Interviewer: The target is a PRD domain-containing protein from Bacillales.

Target sequence: MEGKVQELYRKSENYELCVEVMQFTENLLRQEHIQTTDAQKLSLLSHLSAMVYRSTHKERIEPIDKHLFQEVSKQSIEMAEKVCNRLTDLHEDEKYLLSIHFETAKMKD

Starting nanobody sequence: QLQLVESGGGLVQAGGSMRLSCAASRNIILFTMGWHRQAPGKQRELVAKIDIEGTDYADSVKGRFTISRDNTKNTVYLQMNSLKVEDTAVYYCAALNLRTKETYWGQGTQVTVSS

Modelled complex:
Amino acid sequence: MEGKVQELYRKSENYELCVEVMQFTENLLRQEHIQTTDAQKLSLLSHLSAMVYRSTHKERIEPIDKHLFQEVSKQSIEMAEKVCNRLTDLHEDEKYLLSIHFETAKMKD
Amino acid sequence: QLQLVESGGGLVQAGGSMRLSCAASRNIILFTMGWHRQAPGKQRELVAKIDIEGTDYADSVKGRFTISRDNTKNTVYLQMNSLKVEDTAVYYCAALNLRTKETYWGQGTQVTVSS
Repeated sequence: MEGKVQELYRKSENYELCVEVMQFTENLLRQEHIQTTDAQKLSLLSHLSAMVYRSTHKERIEPIDKHLFQEVSKQSIEMAEKVCNRLTDLHEDEKYLLSIHFETAKMKD
Repeated sequence: QLQLVESGGGLVQAGGSMRLSCAASRNIILFTMGWHRQAPGKQRELVAKIDIEGTDYADSVKGRFTISRDNTKNTVYLQMNSLKVEDTAVYYCAALNLRTKETYWGQGTQVTVSS
């Protein structure tokens, strides 16, 4: 796990920014009382690493079909937006892709 | 409800390739999608799964099978290469809702690998 984490930070091509964004995201999850498994944390870091890469290289994603995200809660989208706002040069739809990670981490009840 | 329909099965010679498809009746972005198989007289076993956390494979198929998904088409695929007679089974598509934990199954598609 630790070697994979370091590889993901490096793949972002802005190691320190990726660490900062991951720490911000983990604090946000704690504030919202959302717990994640180690596998969910690794998946999340993989996504954040790609976002940092896209931000650093100004490589925007294609616009997404927002109807695919109708079942994603406002909370998850708002959390994702806060994380995306820590980065520059991202497509506005990045928050929808990231929101899946928050939505699937929430416990039903 | 979520309905799953498999397709792409059939007869193939050992060493050959085959691609299975699983069409879902609705959006699958909040699901773990997977393929299971059941050979005659044996228990159903997980072959591969895919979700937001990534992919996972049974040891017996690693390096030969690849699971993928297209969320815009609500479809999951299983690319099977270097097929062996031992891969002969009915292959089932399965979906697990990650929030509700409800599980759904398709009707299955027969894959037969001849020597």

Designer: All structures and effects on binding here are computed estimates, untested by experiment.

Interviewer: Numbering sequentially along each chain, the first candidate changes the binder's I to L at position 29, L to H at position 30 and R to D at position 99. Does that hurt binding?

Designer: In CDR1, I29 rests against the target's F69 and I100, and L30 against its I100 and E103. In CDR3, R99 forms a salt bridge with that same E103. Predicted binding suffers badly, and no reliable pose emerges. An aspartate could repel the target's glutamate, but the three effects cannot be separated.

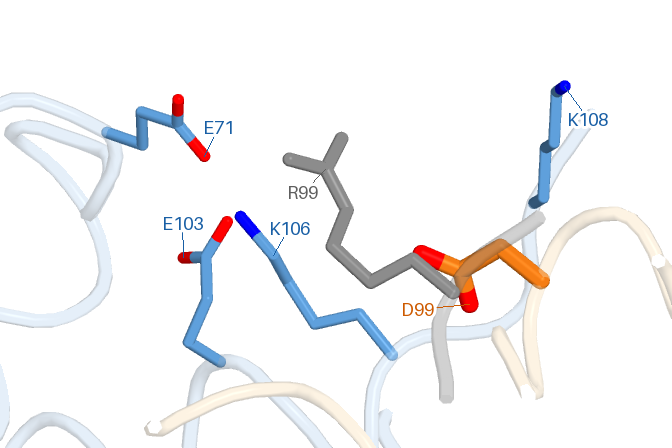
R to D at position 99, overlaid on the earlier pose, with the old side chain gray, the new orange, and target E71, E103, K106 and K108 blue. In every panel, a dashed line is a polar contact in that particular model; only those that persist from model to model count as bonds in the text.

Interviewer: Is I to Q at position 52, with E to H at position 53 and T to D at position 100, an improvement?

Designer: In CDR2, I52 touches target I100 and H101 and makes a backbone hydrogen bond to target S43, which E53 also touches. The binder's T100, in CDR3, has no steady partner. This is a predicted regression. The binder's placement becomes uncertain, so contacts cannot explain it.

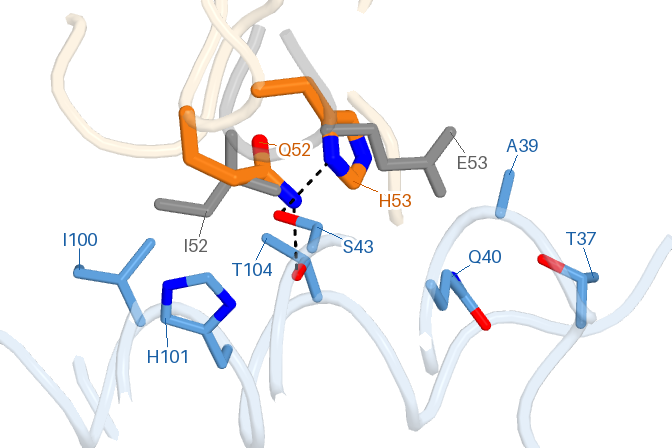
I to Q at position 52 and E to H at position 53, with target S43, I100 and H101.

Interviewer: Verdict on I to V at position 29, L to D at position 30 and E to D at position 53?

Designer: I29 and L30 share target I100, while E53 lies against target S43. Detrimental, by prediction, with no dependable pose. Shrinking one hydrophobic side chain and charging its neighbor may weaken CDR1's packing.

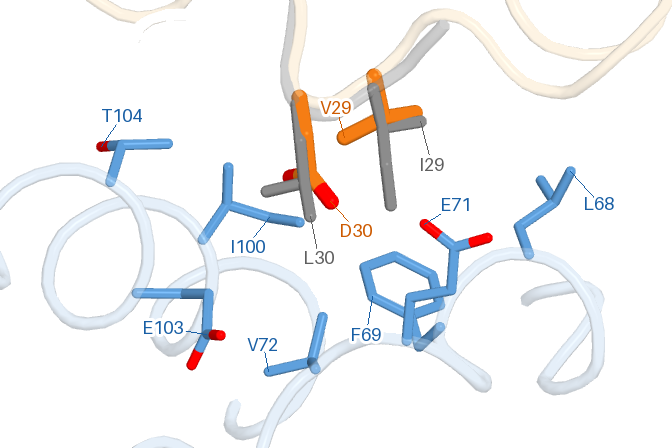
I to V at position 29 and L to D at position 30, overlaid on the earlier pose beside target F69, I100 and E103.

Interviewer: Compared with the working design, does binding improve with L to R at position 30, R to I at position 99 and T to E at position 100?

Designer: L30 and R99 both meet target E103, while T100 makes no lasting contact. Predicted binding declines sharply, and the pose is unresolved. Losing the leucine's packing and the salt bridge could both matter, and an arginine at 30 apparently fails to compensate.

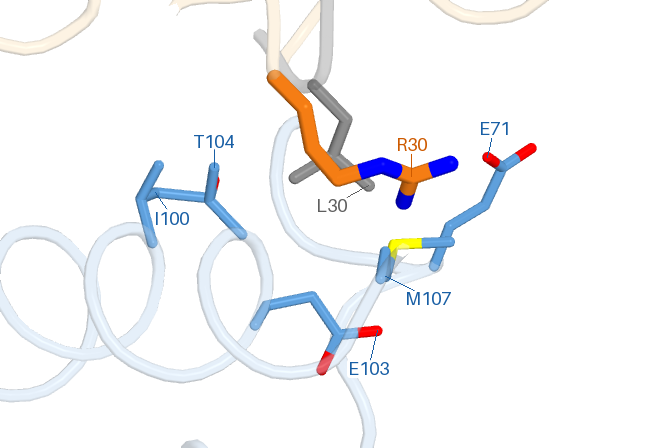
L to R at position 30, with target E71, I100, E103 and T104.

Interviewer: Is N to M at position 27 deleterious?

Designer: N27, in CDR1, hydrogen-bonds to the backbone of target L68. The substitution is predicted to be strongly deleterious, leaving no trustworthy pose. Methionine lacks asparagine's amide, which suggests that this hydrogen bond helps position the loop.

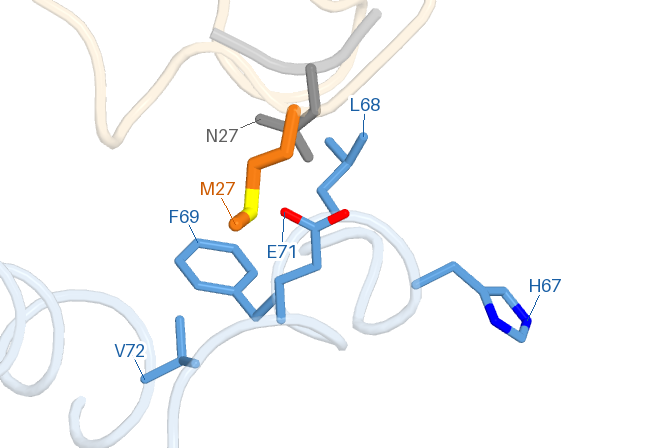
N to M at position 27, with target H67, L68 and F69.

Interviewer: Does E to D at position 53 hurt binding by itself?

Designer: E53 leans on target S43. Predicted binding is essentially unchanged, so the starting sequence remains the working design. D53 touches target Q40 and S43 and hydrogen-bonds to the serine, while L30 gains target E71 and I52 gains target T104. Extra contacts need not bring a benefit. The result also points to positions 29 and 30 as the likely trouble in the earlier candidate containing D53.

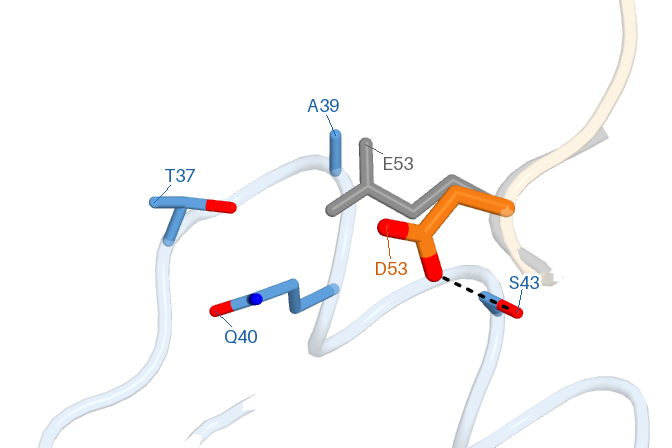
E to D at position 53, with target T37, A39, Q40 and S43.

Interviewer: Does R to S at position 26, with I to N at position 52, represent an improvement?

Designer: R26, in CDR1, forms a salt bridge with target E71, and I52 contacts target S43, I100 and H101. Modeled binding is neither better nor worse, and neither substitution is kept. S26 has no stable partner, N52 retains only target I100, and E53 shifts from target S43 to a hydrogen bond with H101. I29 and R99 also lose some packing. The salt bridge at 26 seems dispensable, unless the new bond masks its loss.

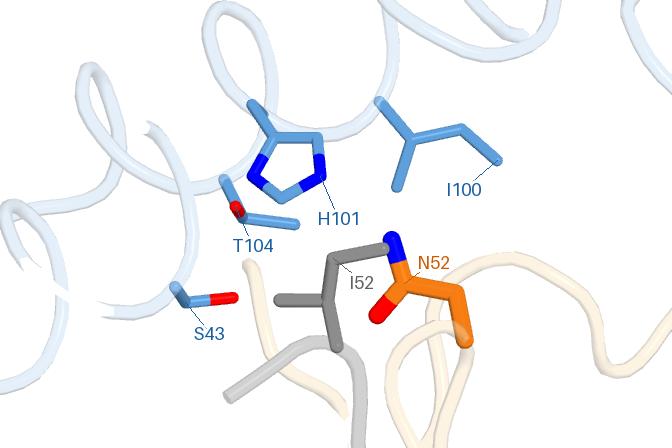
I to N at position 52, with target S43, I100, H101 and T104.

Interviewer: Verdict on I to L at position 29 with I to H at position 52?

Designer: I29 sits on target F69 and I100, and I52 on target I100 and H101. Highly beneficial in the prediction, and this becomes the working design. L29 keeps the same partners. H52 gives up the backbone bond to target S43 but adds packing and a hydrogen bond with target T104, and L30 reaches target E71. Histidine can both pack and hydrogen-bond, which may suit this partly polar patch, and leucine's branching may fit better. Neither can take sole credit.

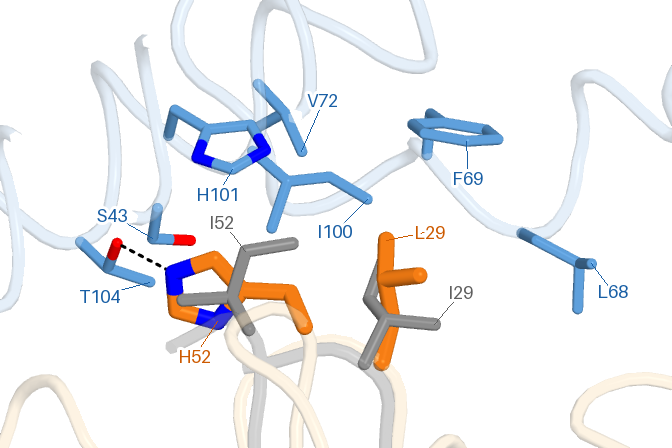
I to L at position 29 and I to H at position 52, with target F69, I100, H101 and T104.

Interviewer: Against that working design, does L to S at position 98 improve binding?

Designer: L98, in CDR3, presses against target T104. Predicted binding is on a par, so leucine stays. S98 hydrogen-bonds to that threonine's backbone, and binder T100 meets target K108. A polar contact seems to replace a nonpolar one about evenly.

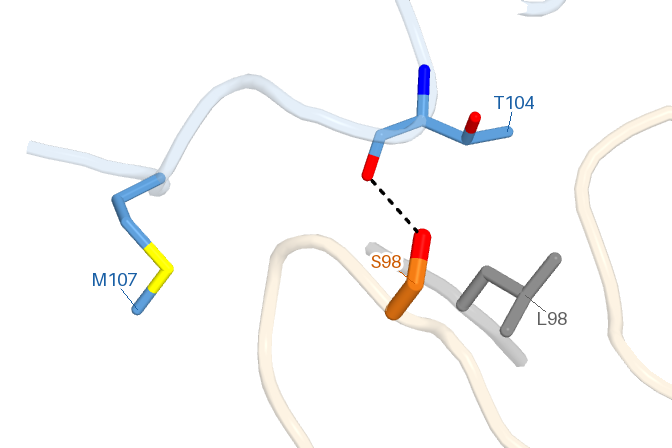
L to S at position 98, with target T104 and M107.

Interviewer: Is R to Y at position 99 deleterious?

Designer: R99 now touches target E103 and M107, forms the salt bridge, and hydrogen-bonds to the backbone of target E71. It is a severely deleterious substitution in the model. Y99 keeps only M107, and L98 loses target T104. Tyrosine offers bulk without positive charge, so the missing salt bridge is a likely cause.

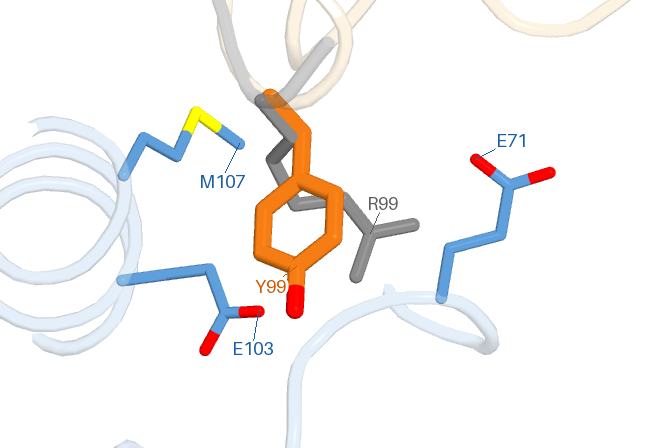
R to Y at position 99, with target E71, E103 and M107.

Interviewer: Does K to R at position 101 hurt binding?

Designer: The binder's K101, in CDR3, only grazes target M107. The substitution is predicted to help, and it joins the working design. R101 has no persistent contact with the target, so the contacts leave this gain unexplained.

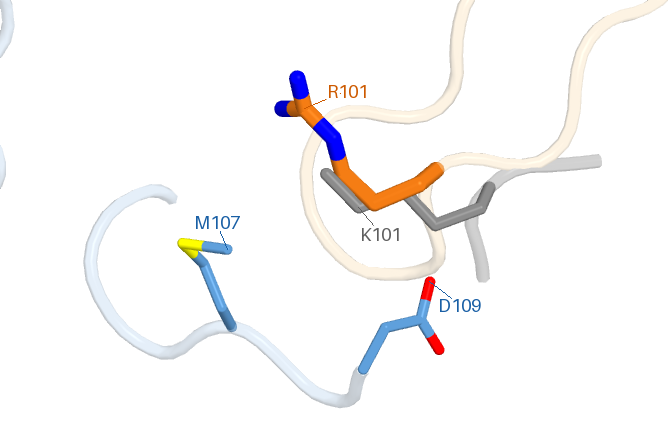
K to R at position 101, with target M107 and D109.

Interviewer: Is E to D at position 53, with N to D at position 97 and L to S at position 98, an improvement?

Designer: E53 touches target S43, L98 touches target T104, and N97 in CDR3 has no steady partner. It is a predicted improvement, and all three are carried forward. D53 hydrogen-bonds to S43 and S98 to the backbone of T104, while D97 remains unengaged. Target T104 loses packing with H52 but gains L30 and R99, and R99 also reaches target K106. The substitutions at 53 and 98 are each neutral alone in earlier designs, so the gain might come from D97, the combination or the changed background.

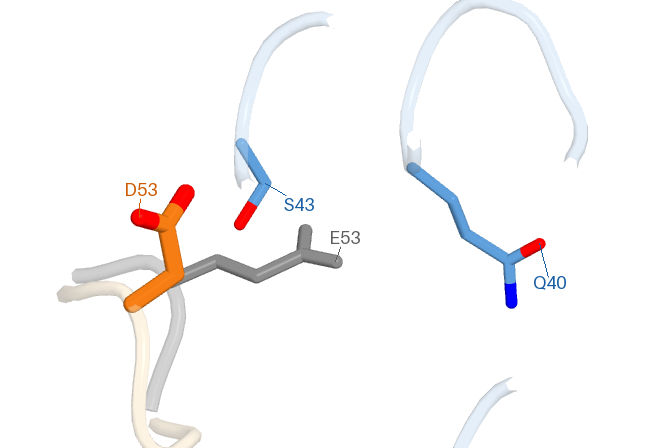
E to D at position 53, with target Q40 and S43.

Interviewer: Verdict on L to N at position 30?

Designer: L30 nestles against target E71, E103 and T104. Very detrimental, by prediction. The binder adopts another pose, in which N30 has no stable contact. Although those target residues are polar, leucine probably packs against their carbon portions, a job that a similarly sized amide does poorly.

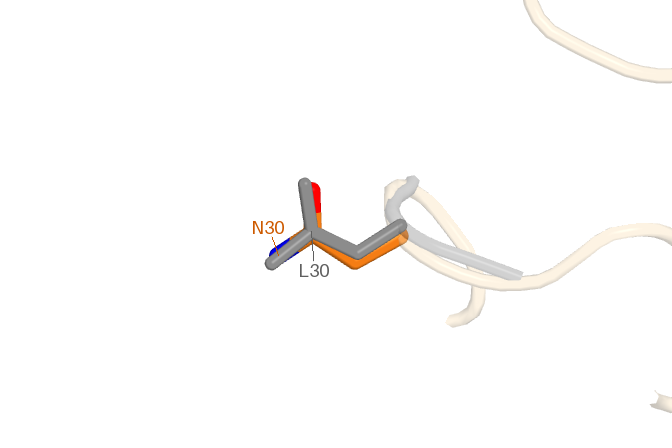
L to N at position 30, with the earlier binder overlaid on the candidate's pose.

Interviewer: Compared with the working design, does L to Y at position 29 improve binding?

Designer: L29 lies against target F69 and I100. Predicted binding declines steeply. Y29 still touches both, but L30 trades target T104 for I100, and D53 loses its packing on target S43. The larger ring may push the rest of the interface out of alignment.

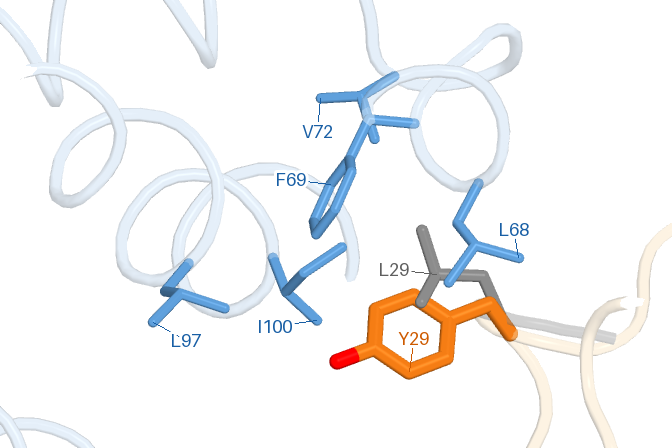
L to Y at position 29, with target L68, F69, V72, L97 and I100.

Interviewer: Is L to R at position 29, with R to S at position 99, deleterious?

Designer: L29 covers target F69 and I100. R99 runs along target E103, T104, K106 and K108, with a salt bridge to the first and a backbone hydrogen bond to the last. The pair is predicted to be highly deleterious. The pose changes, and neither new residue holds a contact. Adding charge at a hydrophobic patch and removing the salt bridge could each contribute.

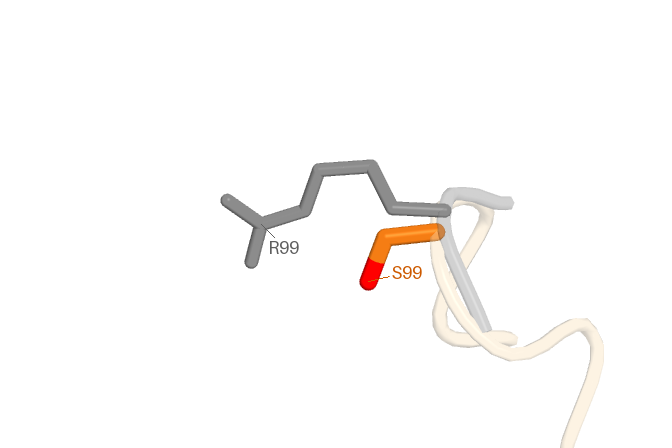
R to S at position 99, with the earlier binder overlaid on the candidate's pose.

Interviewer: Does L to F at position 30 hurt binding?

Designer: L30's partners are still target E71, E103 and T104. Predicted binding is hurt greatly, and no convincing pose appears. Hydrophobicity alone seems insufficient, perhaps because a rigid ring does not fit where leucine does.

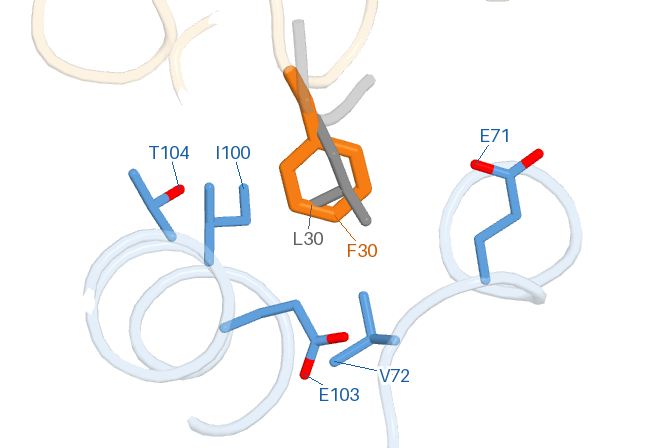
L to F at position 30, with target E71, V72, I100, E103 and T104.

Interviewer: Which design is best overall?

Designer: The working design, carrying L29, H52, D53, D97, S98 and R101. It is predicted to bind far better than the start, with a confidently modeled interface.

Final sequence: QLQLVESGGGLVQAGGSMRLSCAASRNILLFTMGWHRQAPGKQRELVAKIDHDGTDYADSVKGRFTISRDNTKNTVYLQMNSLKVEDTAVYYCAALDSRTRETYWGQGTQVTVSS

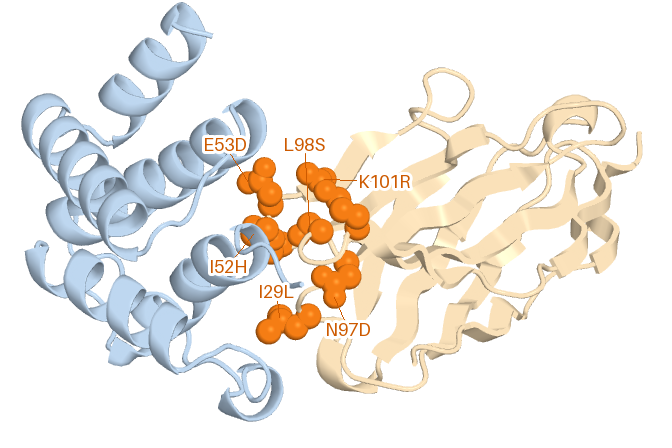
The whole final complex, with the target pale blue, the binder pale orange, and side chains that differ from the start as orange spheres.

Interviewer: What does this target want from a binder?

Designer: In CDR1, the predictions favor asparagine at 27 for the backbone of target L68, a medium aliphatic side chain at 29 for target F69 and I100, and leucine at 30 against target E71, E103 and T104. In CDR2, they favor histidine at 52, introduced alongside L29, which ends up packing on target I100 and hydrogen-bonding to target H101. In CDR3, they favor arginine at 99, paired with target E103 despite the nearby positive charge of target K108.

Around these, the binder's short polar D53 and S98 supply hydrogen bonds, and its framework residues N71 and T72 touch target L68. R101 is favored without a clear contact explanation, D97 only as part of a group, and R26 appears replaceable.

The predictions argue against methionine at 27, tyrosine at 29, a polar or aromatic replacement at 30, and giving up arginine at 99. Charge at 29 or 30 also looks unfavorable, though that evidence comes only from combined substitutions.